Target, a dUTP diphosphatase from Mycoplasmatota: MLLKPLCIRSLIKIRKMKWNLNHLVKLQKNLDAHVFKKANASYESTTAKRQMALVVELAEWANELRFFKFWSLKKQSSMETIFDEFADVLHFALSFAVQFNVDCVFKTKYELEAFDLISSFKKLMNASLLINDADSTLKFLQDLFLIAEHLNYQIGEIEAAYVKKNEVNMMRATSDY

Starting design, a 70-residue helical minibinder: SSEEAIRAADELFELGQATDDANKGWSDDQKNAALIRLIALKNELRDAGSEAEQRRVERKLHAAIKKISQ

A model of the two together, with the target as the first chain:
């Protein structure tokens, strides 16, 4: 019976994805320095506000994906719009990674059970509210990137969207309105 | 090849962050701009559709890596 080789290959596929975001964490650290200088703020003084902002951006990302809107036949928004919202989520997630000195080299944790987007988003929303250290930040990132994997987001698309958002945020942080 | 150039850029970012930032005399803003440039070149290489485009971007990427490595 040869079912074991098939099962092993299936499990290997599931655990194949490895993420490294440390180059983006470096960009986020520089941006945060400018933002905090302009706002006369710190990681410590803004932790609760940044958690709230992360929750808002998660909701905005879900709004563009539209998976929960059972009353509507509209398709999800353009990939450009969706990645713009994902970049906002990633901005706050990486800000916590800077604050808590997280090494952003990780694999996602997934179960052999079927993926469910609504339950995964609810878990992600709950994880965002629990961020208070490196382990809880890494848990949030793992939950976030599990969803990104199932949505087939590629590292190049994520990088491009994040850099675009980072540059806009840097212009805001270094200019007078 | 394109994959080799991408791997070299990733390795340089990891090594450069750990080993040699002070020796270049670069500000945090200059390091930030260099990193953004390398990310853009890596993505341009990934998206290149022709071999001619790939070779052009590879030359730019290697030149940028060499400049950072000095």
């Amino acid at each position: 019976m040869l079912l074991k080789p098939l099962c092993i290959r299936s499990l290997i596929k599931i655990r194949k994805m490895k993420w490294n975001l440390n180059h983006l964490v470096k960009l986020q650290k520089n941006l945060d320095a400018h933002v905090f200088k302009k706002a006369n703020a710190s990681y410590e003084s803004t932790t609760a506000k940044r958690q709230m902002a992360l929750v808002v951006e998660l909701a905005e990302w879900a709004n563009e994906l539209r998976f929960f809107k059972f009353w509507s036949l509209k398709k999800q928004s353009s990939m450009e719009t969706i990645f713009d919202e994902f970049a906002d989520v990633l901005h706050f997630a990486l800000s916590f990674a800077v604050q808590f000195n997280v090494d952003c080299v990780f694999k996602t944790k997934y179960e052999l059970e079927a993926f469910d987007l609504i339950s995964s988003f609810k878990k992600l929303m709950n994880a965002s509210l629990l961020i208070n250290d490196a382990d809880s930040t890494l848990k949030f990132l793992q939950d976030l990137f599990l969803i990104a994997e199932h949505l087939n987001y590629q590292i190049g698309e994520i990088e491009a969207a994040y850099v675009k958002k980072n540059e806009v945020n840097m212009m805001r942080a270094t200019s007078d309105y | 090849s394109s994959e080799e150039a991408i791997r070299a850029a990733d390795e340089l970012f990891e090594l450069g962050q750990a080993t040699d930032d002070a020796n270049k005399g670069w500000s945090d803003d200059q390091k930030n701009a260099a990193l953004i440039r390398l990310i853009a070149l890596k993505n341009e290489l990934r998206d290149a559709g022709s071999e001619a485009e790939q070779r052009r971007v590879e030359r730019k990427l290697h030149a940028a890596i060499k400049k950072i490595s000095q």

The site is a helical surface of the target, where the binder's second helix makes most of the contacts. Binder L35, I36 and I39 cover a patch formed by target H23, K26, L27, E159, V163 and E167. Binder K42 and R46 form salt bridges with target E159, binder D29 hydrogen-bonds to target N30 and H34, and binder N32 rests against N30. From the first helix, binder D21 pairs with target K26, and binder E14 hydrogen-bonds to target N20.

None of these binders has been made or assayed; every structure and binding effect is a prediction.

## Mutant 1: N43Y

With N43Y, predicted binding is sharply reduced. Binder N43, on the second helix, only grazes target G156, E159 and A160, and the tyrosine version has no reliable placement on the target. A large ring may not fit so close to the target's helix.

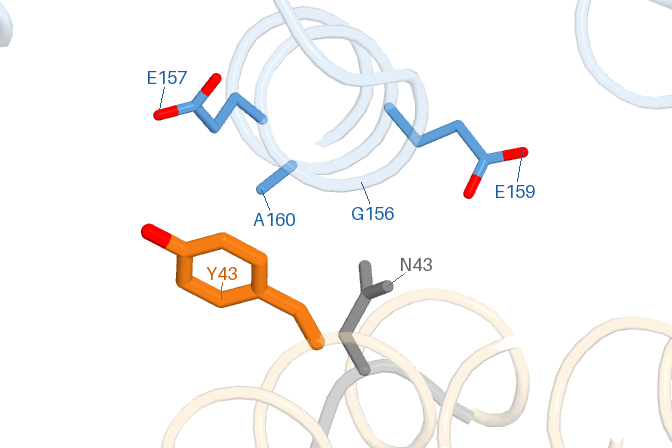
N43Y near target G156, E157, E159 and A160, with the old side chain gray, the new one orange and target residues blue. Here and below, any dashes link polar atoms that lie close in one sampled model; only those that persist from model to model count as bonds in the text.

## Mutant 2: K42L

K42L greatly reduces predicted binding. Binder K42 pairs with target E159, whereas the mutant finds no convincing binding position. Leucine is shorter and uncharged, so the lost salt bridge is the likely cause.

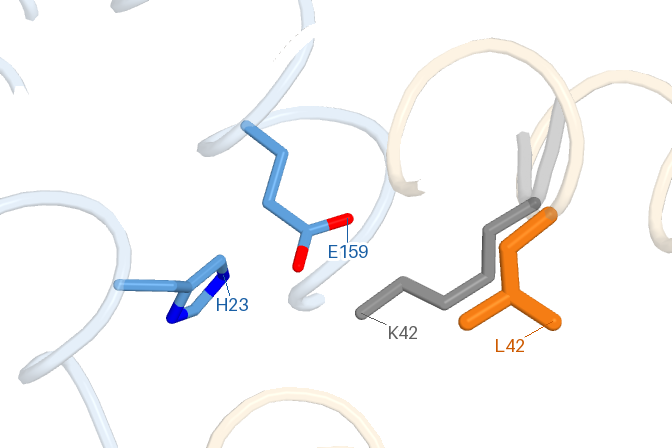
K42L beside target H23 and E159, overlaid on the earlier design's pose.

## Mutant 3: K42R

Predicted binding is improved by K42R, and this mutant becomes the running best. Arginine keeps the salt bridge with target E159, and binder I65, on the third helix, now packs against target H23. Arginine's longer reach may allow a small shift while preserving the charge pair.

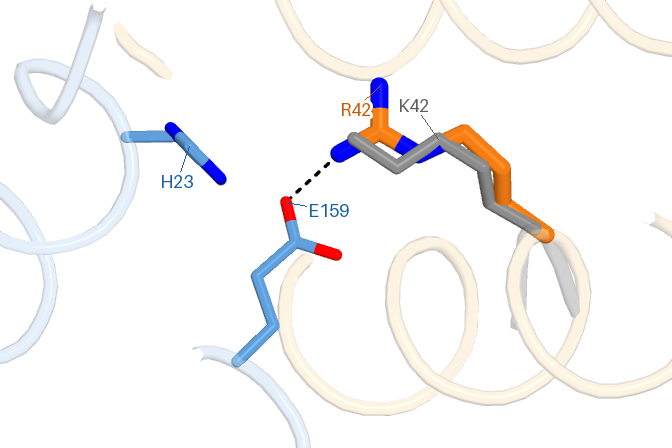
K42R with target H23 and E159.

## Mutant 4: R42Y+I65L+I68L

R42Y+I65L+I68L leaves predicted binding much reduced, with no dependable model of the complex. Tyrosine cannot replace binder R42's salt bridge to target E159. The leucines reshape binder I65, which lies against target H23, and I68, which skims target K26. The lost charge is a suspect, as with K42L, but the edits cannot be separated.

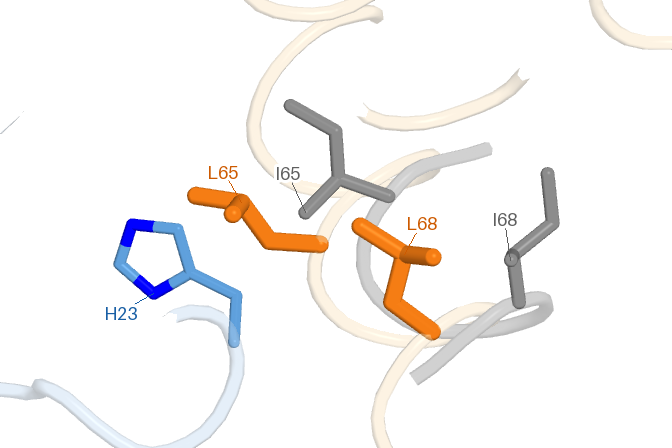
I65L and I68L near target H23, overlaid on the earlier design's pose.

## Mutant 5: Q17E

Q17E leaves predicted binding essentially unchanged, and the edit is not kept. At this first-helix position, neither glutamine nor glutamate touches the target consistently, so the added charge appears to have no partner.

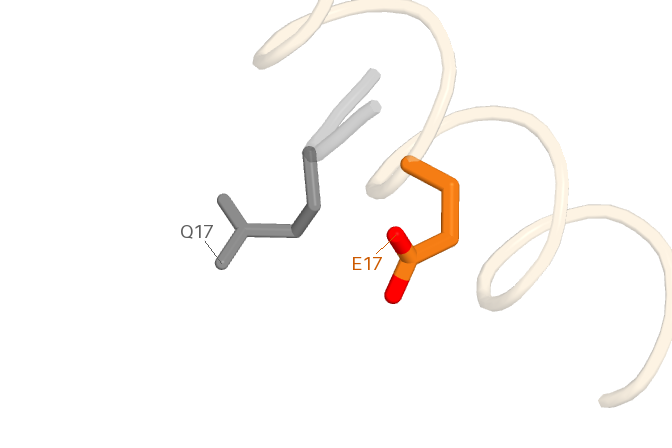
Q17E, with the old binder overlaid on the new pose and no target residue close enough to draw.

## Mutant 6: D28E+N32M+I68S

For D28E+N32M+I68S, predicted binding is heavily reduced. Beforehand, binder N32 packs against target N30, D28 brushes that same residue, and I68 brushes target K26. Afterwards the binder's position is uncertain. Longer side chains at 28 and 32 may crowd N30, though the serine could also contribute.

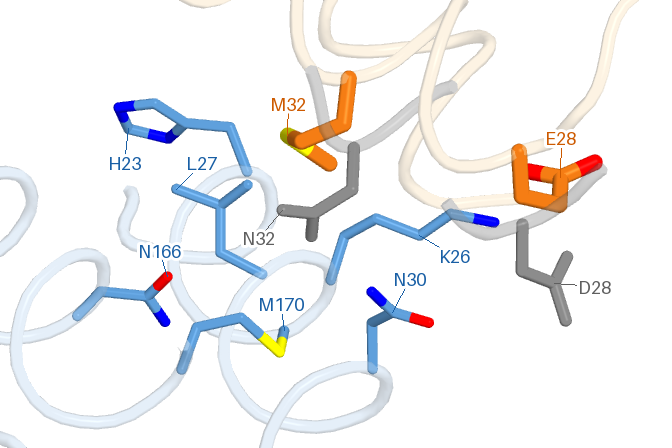
N32M and D28E overlaid on the earlier design's pose, among target H23, K26, L27, N30, N166 and M170.

## Mutant 7: L15E

L15E reduces predicted binding. Binder position 15 has no lasting target contact before or after, so the contacts do not explain this. Replacing a hydrophobic side chain with a charge might disturb how the first helix packs within the binder.

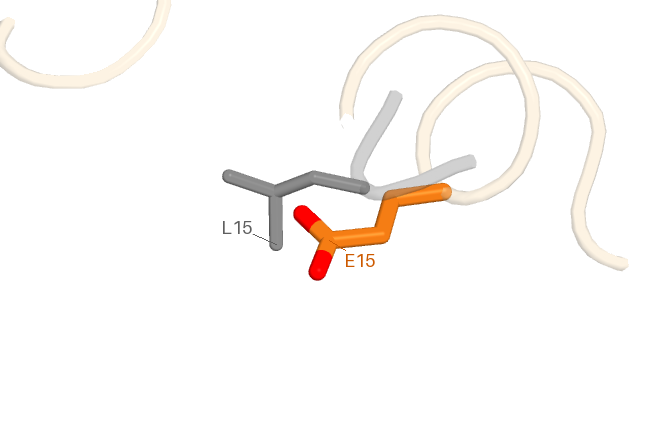
L15E, with no target residue close enough to draw.

## Mutant 8: D20N

With D20N, predicted binding is greatly improved, making this the running best. Binder position 20 stays out of steady contact with the target, but other contacts shift. Binder F13 now packs against target H23 while I65 leaves it, binder D21 gains a salt bridge with target K26, and binder N43 hydrogen-bonds to target E159. Removing a negative charge may help the first helix settle against the target, an indirect effect.

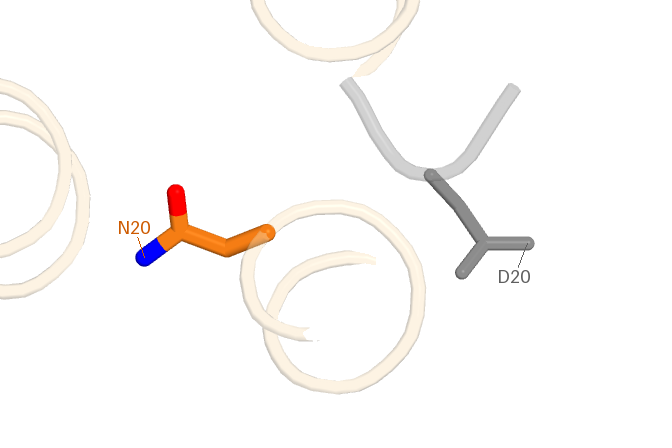
D20N, with the old binder overlaid on the new pose and no target residue within drawing range.

## Mutant 9: Q17E

Q17E, now on the D20N background, strongly reduces predicted binding. Binder Q17 lightly touches target H23 and K26, but E17 holds no steady contact. The binder's F13 leaves H23 and its D21 loses K26, while its I65 returns to H23 and its N43 packs against target G156. The edit seems to undo the first helix's new seating.

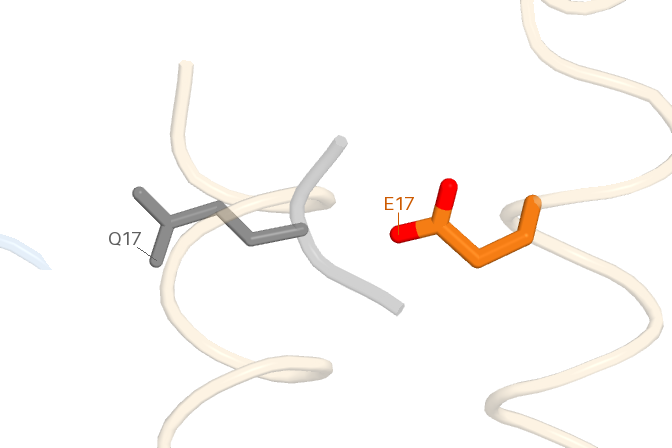
Q17E, with the old binder overlaid on the new pose and no target residue near enough to show.

## Mutant 10: Q17L+D28Y+D29N

Predicted binding is far reduced with Q17L+D28Y+D29N, and the complex cannot be modelled with confidence. Binder Q17 and D28 have only glancing contacts, but D29 hydrogen-bonds to target N30 and H34. Neutralizing it could weaken those bonds, and a neighboring tyrosine could crowd them. No single edit can be blamed.

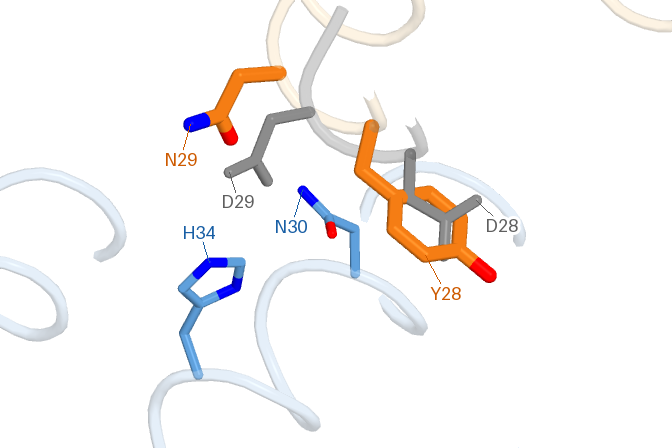
D29N and D28Y with target N30 and H34.

## Mutant 11: N32Q

N32Q brings a large reduction in predicted binding. Binder N32 simply packs against target N30. The longer glutamine also reaches target L27 and hydrogen-bonds to target N30 and N166. These added contacts do not explain the loss, although the extra length may strain the fit.

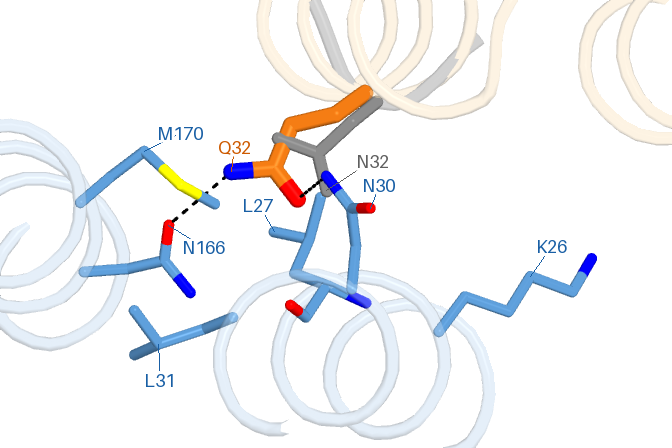
N32Q among target K26, L27, N30, L31, N166 and M170.

## Mutant 12: Q17E+A33L+R42K

Q17E+A33L+R42K improves predicted binding, and all three edits carry into the new running best. Binder E17 now forms a salt bridge with target K26, where glutamine made only light contact. Binder K42 keeps the bridge to target E159 but lacks arginine's hydrogen bond to target H23. Position 33, on the binder's second helix, has no consistent target contact either way. Q17E alone gave no benefit on either earlier background, so the gain belongs to the combination.

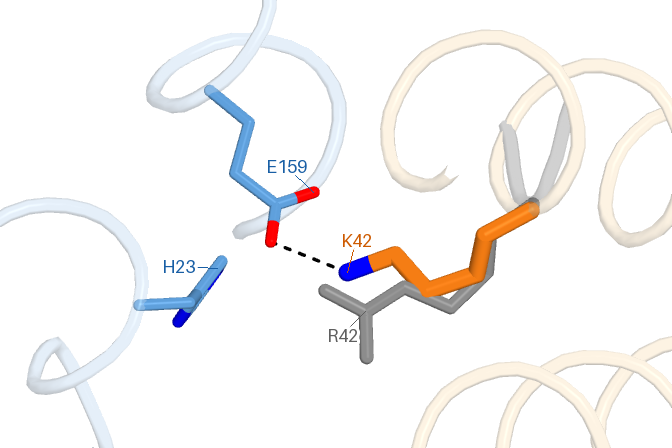
R42K with target H23 and E159.

## Mutant 13: I36A

I36A reduces predicted binding steeply. Binder I36 sits against target L27, V163 and E167, and the alanine version has no trustworthy bound arrangement. A methyl group probably leaves a gap in this largely hydrophobic contact.

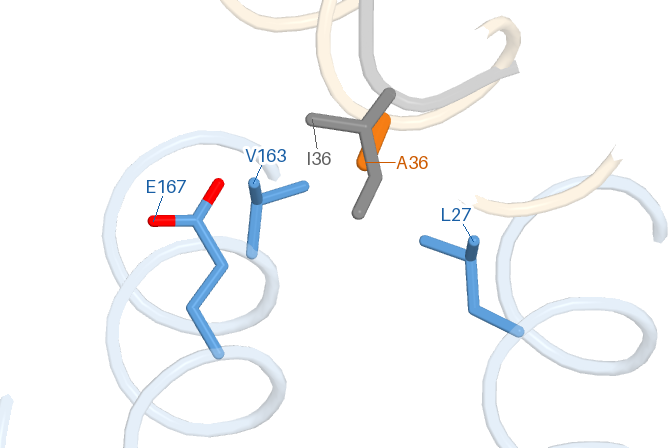
I36A facing target L27, V163 and E167.

## Mutant 14: D28E

With D28E alone, predicted binding is much reduced. Binder D28 just grazes target N30, while the longer E28 forms a salt bridge with target K26. Binder E17 and D21 both lose that lysine, I65 replaces F13 against target H23, and binder N32 gains contact with target L27. The new bridge appears to draw K26 away from the first helix.

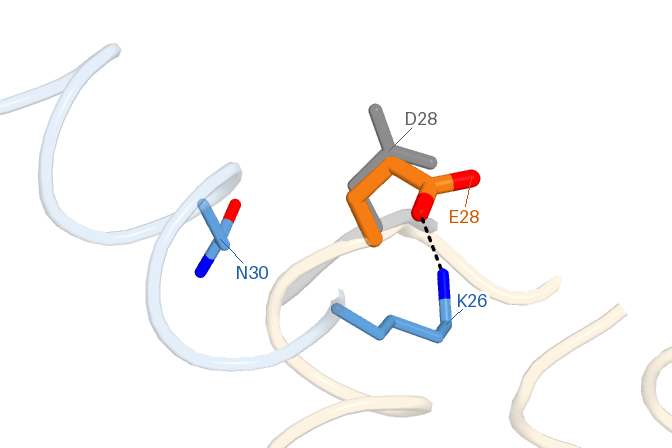
D28E with target K26 and N30.

## Mutant 15: F13Q+D21N+K42Y

F13Q+D21N+K42Y severely reduces predicted binding, and no clear docking position emerges. The edits remove the binder ring that packs against target H23, along with charges that pair with target K26 and E159. Any of these losses could contribute.

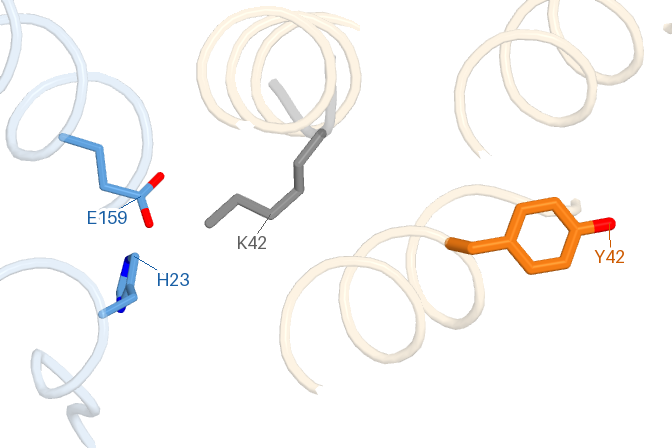
K42Y near target H23 and E159, overlaid on the earlier design's pose.

## Mutant 16: D21Y+D29G+I39L

Under D21Y+D29G+I39L, predicted binding is greatly reduced, and the binder's placement is unresolved. Tyrosine removes binder D21's charge opposite target K26, and glycine removes the side chain that bonds to target N30 and H34. Leucine changes the branching where binder I39 meets target H23, E159 and V163. Their individual costs are unknown.

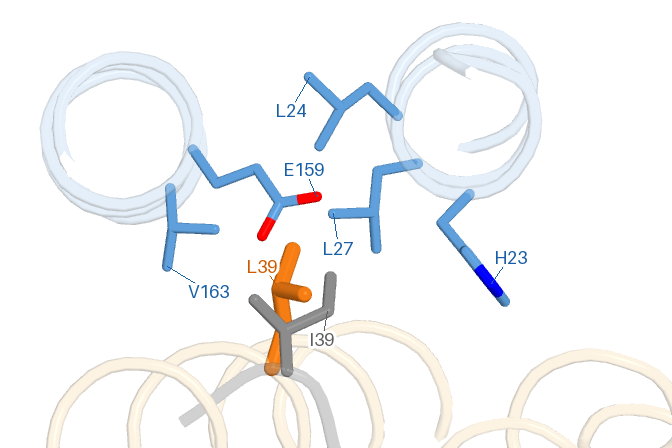
I39L among target H23, L24, L27, E159 and V163.

## The resulting design

The overall best is mutant 12, whose predicted binding is greatly improved over the start, with a confidently modelled interface. It carries Q17E+D20N+A33L, and position 42 is back to lysine.

Final sequence: SSEEAIRAADELFELGEATNDANKGWSDDQKNLALIRLIALKNELRDAGSEAEQRRVERKLHAAIKKISQ

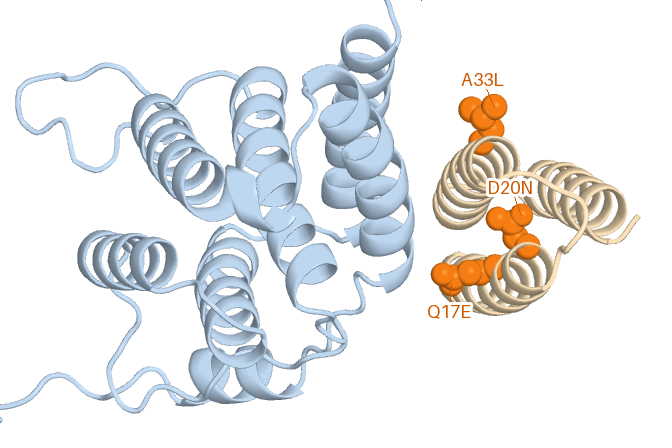
The final complex, with the target pale blue, the binder pale orange and side chains that differ from the start as orange spheres.

## What this target wants

The predictions favor a hydrophobic center, with binder L35, I36 and I39 over target H23, L27 and V163, and F13 also against H23. The direct evidence for keeping bulk is at position 36.

Around that center, they favor lysine or arginine at binder 42 and a small polar N43, both facing target E159. Binder D29 supplies hydrogen bonds to target N30 and H34. Target K26 pairs with binder D21 and E17, though E17 features in an improvement only alongside A33L+R42K. Away from direct contact, the binder does better with asparagine than aspartate at 20, and with leucine than glutamate at 15.

The predictions argue against losing the positive charge at 42, shrinking 36, putting a large ring at 43, or lengthening 28 or 32. At those last two positions, new polar contacts come with much weaker predicted binding, so judge each added bond by what happens to the whole interface.